The target is a GCN5-related N-acetyltransferase from Alteromonadales.

Target sequence: MLTNKWGSAPDLKWWRFDALDVHQLYAVLRLREQVFMLEQNSLYEELDNLDQQSEHLLATADGELMGYLRLLAPAVGPVKLGRIVLAKAARGTGLGPTLIREGLARAASQYPSRPVKISAQLALKDYYGQFGFVGTSEPYDDGGVLHLDMVKAAE

Starting minibinder sequence: MSEEKKKFLELMDEMFKYFRKMGPETFDEFHKWLAEEKGLEAEDLSYKELKKYFEEFKELKAQ

In silico complex, binder last:
Amino acid sequence: MLTNKWGSAPDLKWWRFDALDVHQLYAVLRLREQVFMLEQNSLYEELDNLDQQSEHLLATADGELMGYLRLLAPAVGPVKLGRIVLAKAARGTGLGPTLIREGLARAASQYPSRPVKISAQLALKDYYGQFGFVGTSEPYDDGGVLHLDMVKAAE
Amino acid sequence: MSEEKKKFLELMDEMFKYFRKMGPETFDEFHKWLAEEKGLEAEDLSYKELKKYFEEFKELKAQ
Repeated sequence: MLTNKWGSAPDLKWWRFDALDVHQLYAVLRLREQVFMLEQNSLYEELDNLDQQSEHLLATADGELMGYLRLLAPAVGPVKLGRIVLAKAARGTGLGPTLIREGLARAASQYPSRPVKISAQLALKDYYGQFGFVGTSEPYDDGGVLHLDMVKAAE
Repeated sequence: MSEEKKKFLELMDEMFKYFRKMGPETFDEFHKWLAEEKGLEAEDLSYKELKKYFEEFKELKAQ
């Protein structure tokens, strides 16, 4: 079997929660739980009741979920990007930066006057810095993993 | 949100709490068991099927 599972770039599509079917939703929640629980040993509850009001970016190839990002725009304050995860097979392929750039593009298009905020793992501070995010808090423990808030100013 | 999705999310919450309580490897064990013993992929299951097999798996682990 050839090792290249990608004949082309994965298909990236935005979904409102109501448009996701239960099979897509299972795949999303499984990937998030697998990465955060199994790989990062996160102790926080993955289901925070905010998925229902969020926009969901799914990156798929050959019917498989390869990457995901959640965009949440609360009534006030910054737009939040979060739950950014890659399937193991998609890591090291450039999909991570692609998801983040697409999330930022969506935020800029749909919410042009609002900054974008993430709660980044401290170890990834420089990684997110490459996209224009700047640290805005001291490190803090979130689910057993050190994090900090980072913000990208409205364009 | 539809009633079907609400029930589905409640099931997912129950499943994640169970797997976190039993140990992180149990999550992968459930999916492996589905594939090897039932010939099924969890992402293809209806709510009713997922609930059925999750309950069956819990009974097996309780032995």

All structures and binding outcomes described here are computed predictions, not measurements.

The first candidate makes three swaps in the binder: K5L, F16M and P24L. In helix 1, K5 lies against target F17 and hydrogen-bonds to the backbone of F17, D18 and L20, while F16 rests on target L29 and E33. P24, in helix 2, grazes target M37 and L38. Predicted binding is sharply reduced. M16 adds target L47 and L24 reaches target N41, but L5 keeps only the F17 contact. The lost hydrogen bonds may matter, although no swap is isolated.

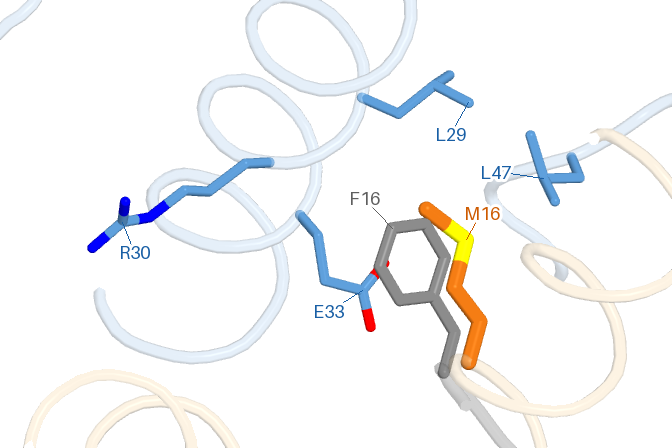
F16M beside target L29, R30, E33 and L47, with the old side chain in gray, the new one in orange and target residues in blue. Each close-up shows one of several predicted models, with close polar atoms joined by dashes; the discussion ignores those that don't recur across predictions.

The next candidate combines M12R, F19L and A42S. Binder M12 sits against target Y26 and L29, F19 brushes target M37, and loop residue A42 meets target Y26. The set is expected to reduce affinity greatly, and no reliable complex emerges. A charged arginine on the nonpolar Y26 and L29 surface is one plausible cause.

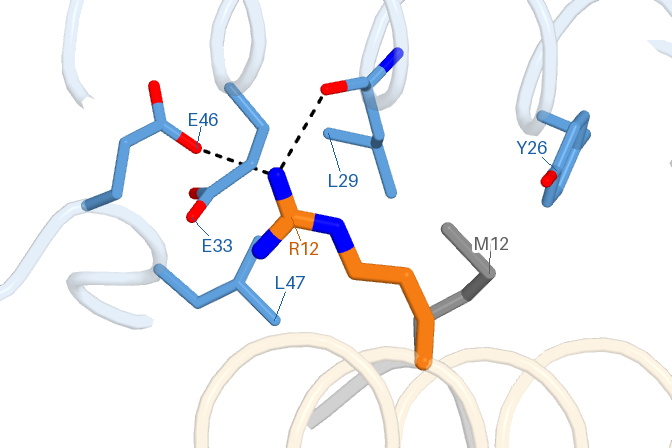
M12R with target Y26, L29, E33, E46 and L47.

M12E alone replaces the same binder methionine, on target Y26 and L29, with an acid. This is predicted to impair binding severely, leaving the binder without a dependable placement. Position 12 probably needs a nonpolar side chain, since a charge of either sign would shed water there for little return.

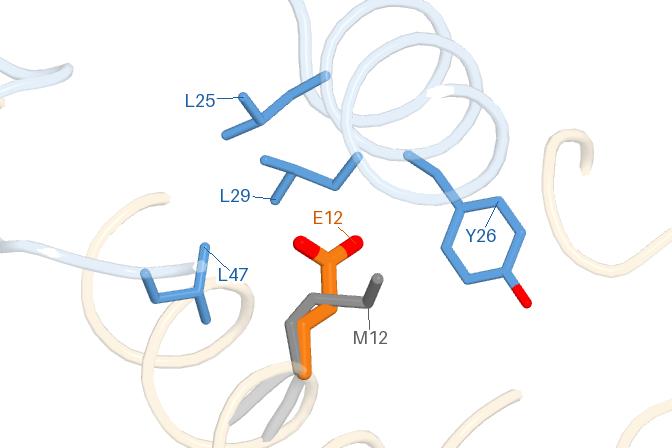
M12E, overlaid on the earlier design's pose, with target L25, Y26, L29 and L47.

F27D changes a helix 2 residue of the binder whose ring lies across target R30, Q34, M37 and L38. The swap is predicted to diminish binding. Binder D27 and D28 both form salt bridges with target R30, and binder F16 now touches it too. However, the ring's packing is gone, binder F8 leaves target L25, and binder R20 loses its hydrogen bond to the target Y44 backbone. The ion pairs apparently cannot replace a broad nonpolar contact.

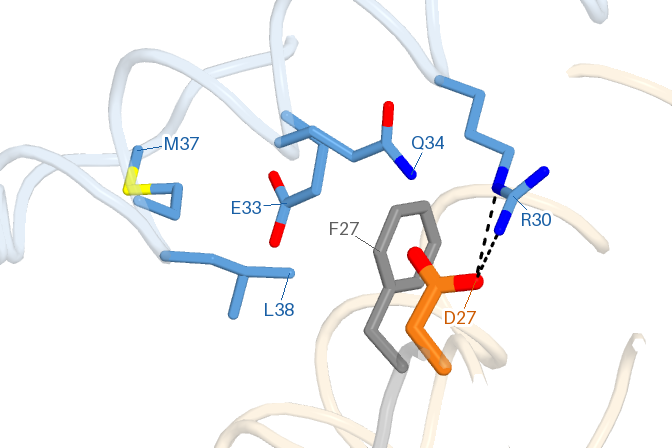
F27D with target R30, E33, Q34, M37 and L38.

Another candidate carries K5Q, L9I and E43Q. Binder K5 bonds to the target backbone around D18, and L9 touches target L25. Loop residue E43 rests on target Y26 and A27, forms a salt bridge with R30 and makes a backbone hydrogen bond to H23. Predicted binding falls steeply, and the modelled complex is uncertain. Neutralizing E43 would remove the salt bridge, but the other swaps may contribute.

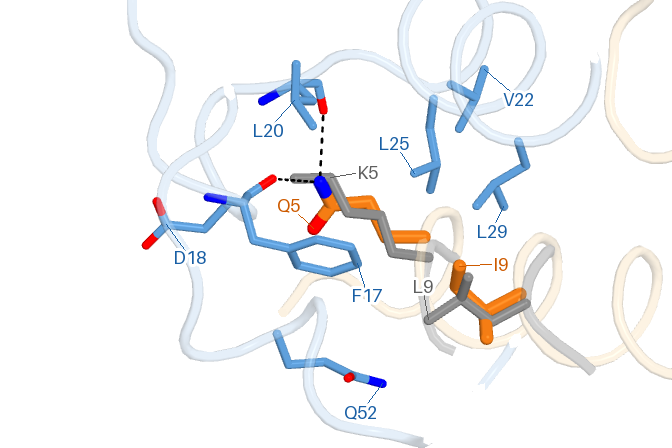
K5Q and L9I with target F17, D18, L20, V22, L25, L29 and Q52.

D13K reverses the charge of a binder helix 1 residue that leans on target L47. Predicted binding is essentially unchanged, so the starting design remains the current lead. K13 keeps the L47 contact and adds a hydrogen bond to target N49, which evidently brings little in this setting.

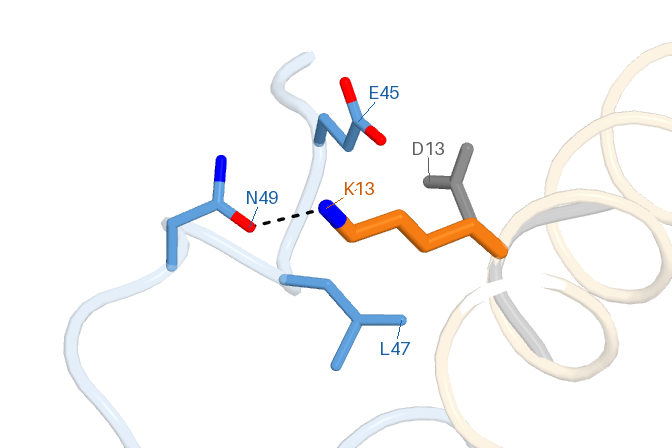
D13K with target E45, L47 and N49.

P24M, F27R and S46N are tested together. Binder P24 lightly touches target M37 and L38, F27 covers the patch from target R30 to L38, and S46 has no consistent partner. The combination is predicted to diminish binding greatly and yields no trustworthy arrangement. An arginine at 27 would remove the ring and put a positive charge near target R30, a likely but unproven cause.

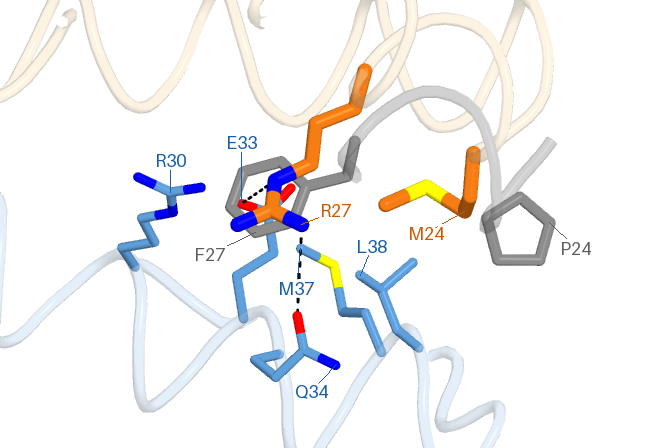
F27R and P24M with target R30, E33, Q34, M37 and L38.

The following candidate introduces D13N, K17T and P24D. Binder D13 contacts target L47, while K17 skims target E45 and P24 skims target M37 and L38. These swaps are expected to reduce affinity. N13 and D24 make only glancing contacts, and T17 makes no stable one. Binder F8 also loses target L25, and binder R20 its bond to the target Y44 backbone, suggesting a general loosening that cannot be assigned to one swap.

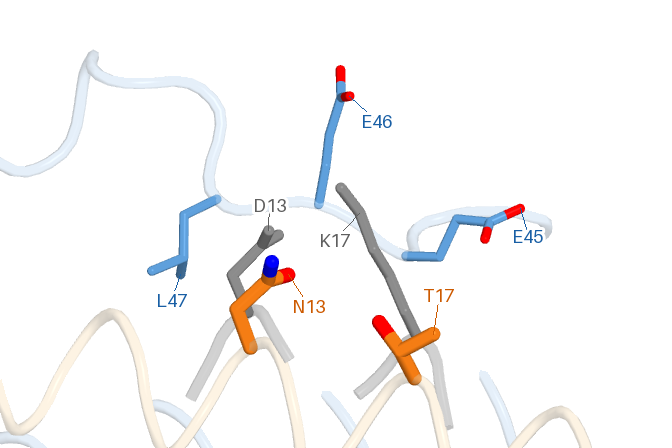
D13N and K17T with target E45, E46 and L47.

K5E, F8Y and F16I all fall in binder helix 1. K5 bonds to the target backbone near D18, F8 nestles against target V22, L25 and Y26, and F16 meets target L29 and E33. Predicted binding is much reduced, with no well-defined complex. An acid near target D18, a hydroxyl on a nonpolar patch and a β-branched residue in the helix could each be responsible.

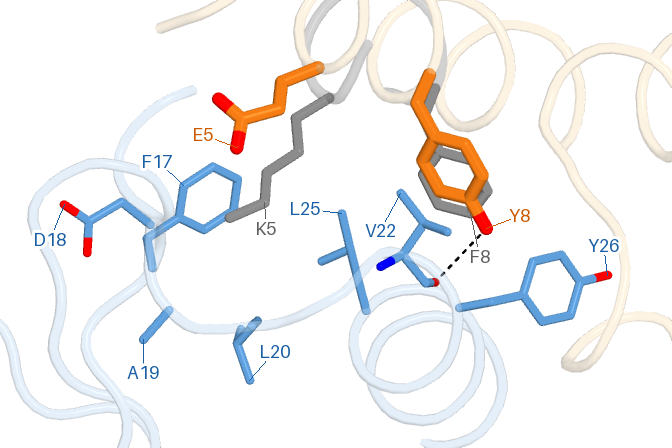
F8Y and K5E with target F17, D18, A19, L20, V22, L25 and Y26.

K5L returns, now with F8L and D44N. Binder K5 again starts with its backbone bonds and target F17 contact, F8 lies on target V22, L25 and Y26, and loop residue D44 grazes target H23. This candidate is predicted to boost binding and becomes the current lead. L5 spreads over target F17, D18, L20, D21, V22 and L25, while L8 and N44 keep their predecessors' partners. The smaller residue at 8 may let L5 settle in, as it did not beside F8 in the first candidate, but the contributions are not separated.

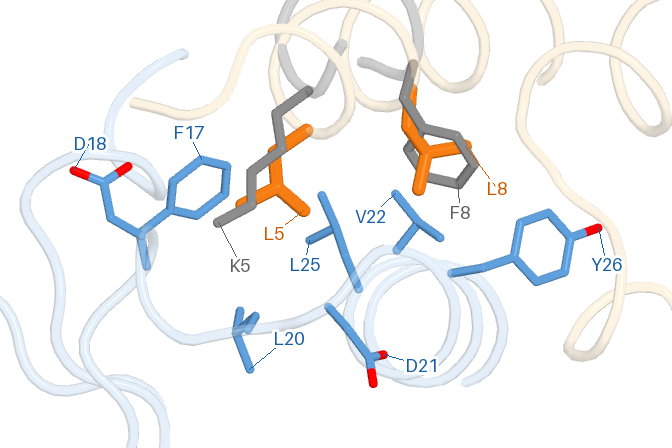
K5L and F8L with target F17, D18, L20, D21, V22, L25 and Y26.

On this lead, F27Q replaces the binder ring that contacts target R30, E33, Q34, M37 and L38. A large loss of affinity is expected, and the binder finds no convincing position. Even an uncharged polar side chain seems a poor substitute on this patch.

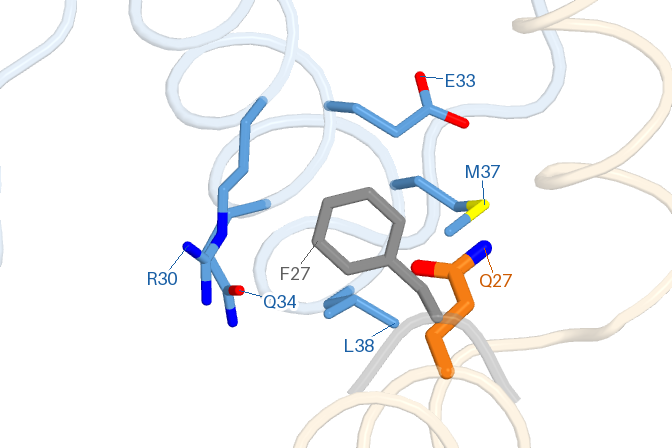
F27Q, overlaid on the earlier design's pose, with target R30, E33, Q34, M37 and L38.

The next set is D28Q, L45R and L50I. Binder D28 is at the fringe of target Q34 and L38, L45 brushes target H23, and L50, in helix 3, touches target Y26. The swaps are predicted to impair binding heavily, and no reliable complex results. These modest contacts do not explain so large an effect.

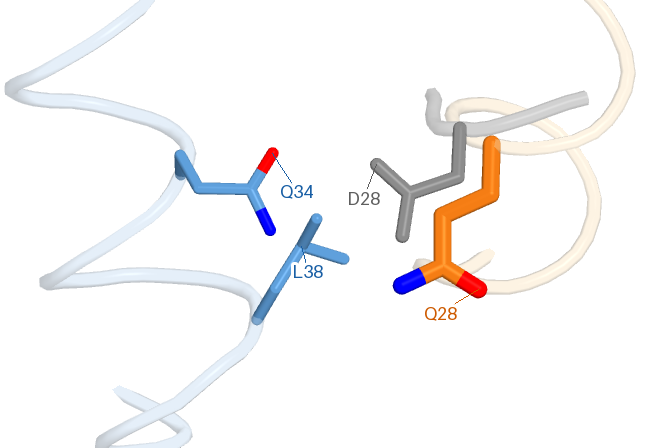
D28Q, overlaid on the earlier design's pose, with target Q34 and L38.

P24Y enlarges a binder residue that, in the current lead, rests on target M37. Predicted binding stays about level, and the swap is not kept. Y24 adds target L38 while retaining M37, so this position appears to have room for a ring without benefiting from it.

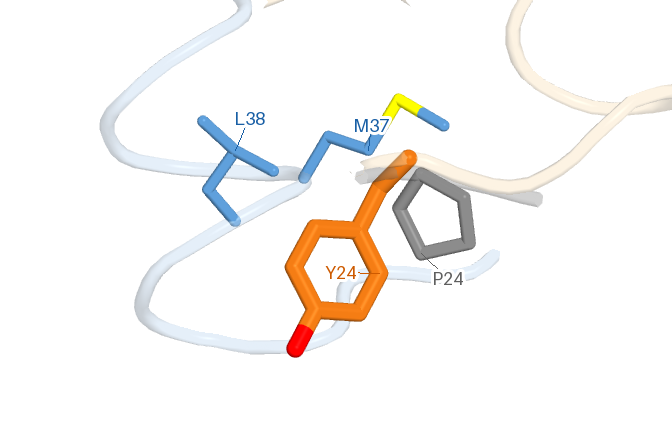
P24Y with target M37 and L38.

F16M is now tested alone, where the binder phenylalanine touches target L29, E33 and L47. The swap is expected to enhance affinity and is carried forward. M16 contacts target E33 and M37, while binder M12 picks up target L47. The flexible methionine may let the two side chains share this surface more comfortably. The result also suggests that F16M was not the main liability in the first candidate, though the background differs.

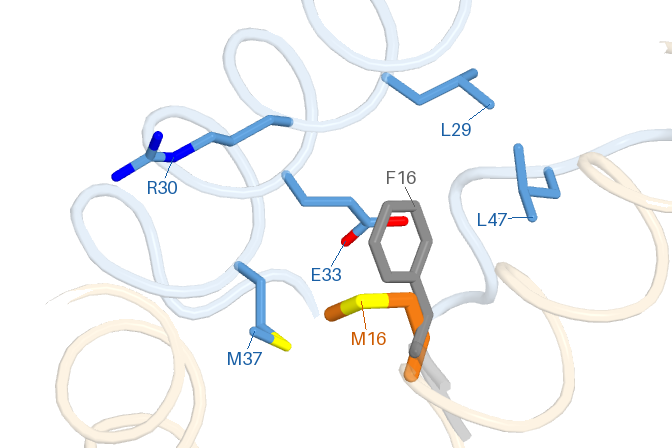
F16M with target L29, R30, E33, M37 and L47.

D28Y places a ring at a binder position that only skims target Q34 and L38. Predicted binding is greatly reduced. Y28 engages both residues, binder M16 and P24 gain contacts, and binder D13 is no longer close to the like charge of target E45. Yet binder F27 loses target M37 and binder M12 loses target L47. The added bulk may shift more valuable side chains out of place.

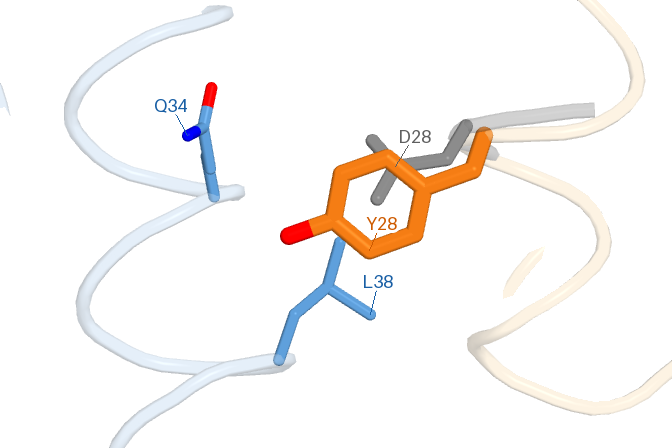
D28Y with target Q34 and L38.

L5D, K17A and N44A form another candidate. Binder L5 covers target F17, L20, V22 and L25, whereas K17 and N44 only graze target E45 and H23, respectively. The trio is predicted to diminish binding drastically, with no dependable docked structure. A charge on that hydrophobic patch is the likeliest cause, although L5D is not isolated.

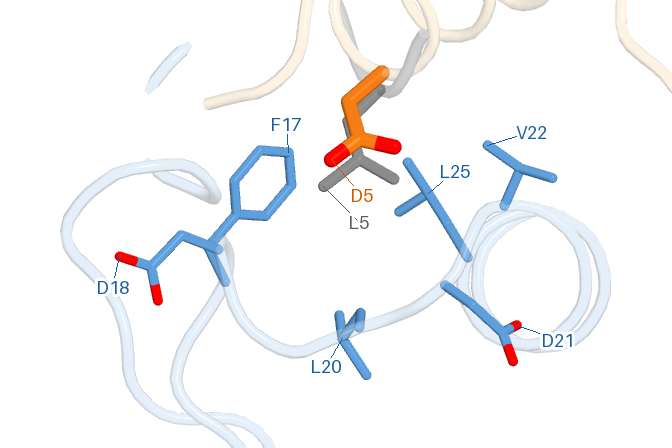
L5D with target F17, D18, L20, D21, V22 and L25.

F27L substitutes a smaller nonpolar side chain for the binder ring, which now contacts target R30, E33, M37 and L38. Expected affinity drops sharply. L27 touches target E33, Q34 and M37 but misses R30 and L38, and binder M12 loses target L47. Hydrophobicity alone seems insufficient, and the ring's breadth probably matters. The milder loss with aspartate, in an earlier background, may reflect partial compensation by salt bridges.

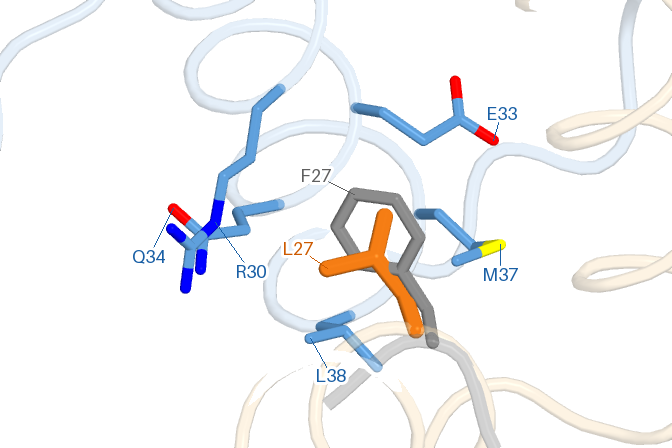
F27L with target R30, E33, Q34, M37 and L38.

M16P puts proline into binder helix 1, where methionine meets target E33 and M37. This is predicted to impair binding substantially. P16 retains only E33. Binder H31 gains a hydrogen bond to target R30, but binder M12 loses target L47 and binder P24 loses target M37. Proline has little reach and no backbone NH, so it probably both underfills the site and distorts the helix.

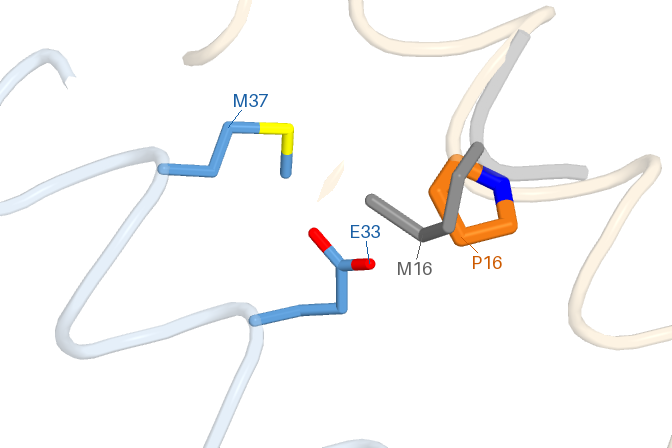
M16P with target E33 and M37.

D13K is tested again, this time with binder D13 lying close to the similarly charged target E45. Predicted binding is improved, and the swap joins the current lead. As before, K13 rests on target L47 and hydrogen-bonds to target N49. The difference may be that it now also relieves a repulsion not seen in the starting design, so a swap's value can depend on its background.

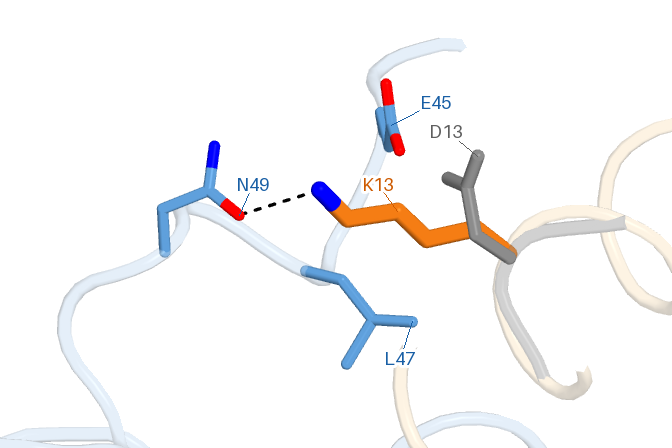
D13K with target E45, L47 and N49.

This candidate is the best overall. It carries K5L, F8L, D13K, F16M and D44N, has a confidently modelled interface, and is predicted to bind far better than the starting design.

Final sequence: MSEELKKLLELMKEMMKYFRKMGPETFDEFHKWLAEEKGLEAENLSYKELKKYFEEFKELKAQ

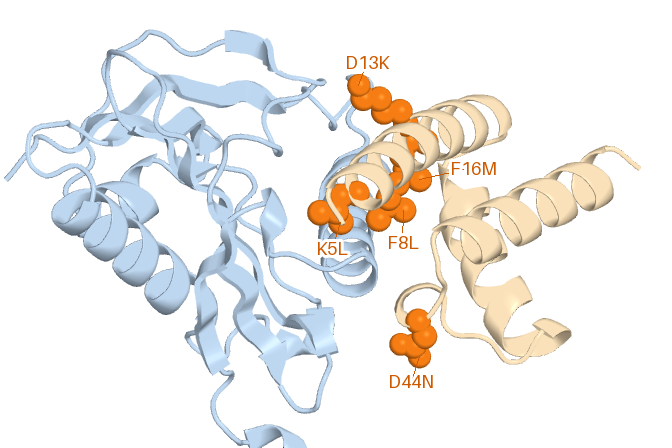
The whole final complex, with the target in pale blue, the binder in pale orange and side chains that differ from the start as orange spheres.

For this target, the predictions favor a nonpolar face on binder helix 1. Leucines at 5, 8 and 9 together cover target F17, L20, V22, L25 and Y26, and methionine at 12 spans target Y26, L29 and L47. Flexible methionine at 16 suits target E33 and M37, while lysine at 13 suits the target loop bearing E45, L47 and N49. In helix 2, phenylalanine at 27 is preferred to every replacement tested, bridging target R30, M37 and L38.

The model also retains polar anchors, none tested singly: binder R20 pairs with target E33, binder E43 pairs with target R30, and binder H31 hydrogen-bonds to target Y26. The predictions argue against charge at binder position 12 and probably 5, proline at 16, smaller or polar residues at 27, and a bulky ring at 28. Additional contacts at the edge of the interface bring no predicted gain by themselves, and appear costly when they disturb the central packing.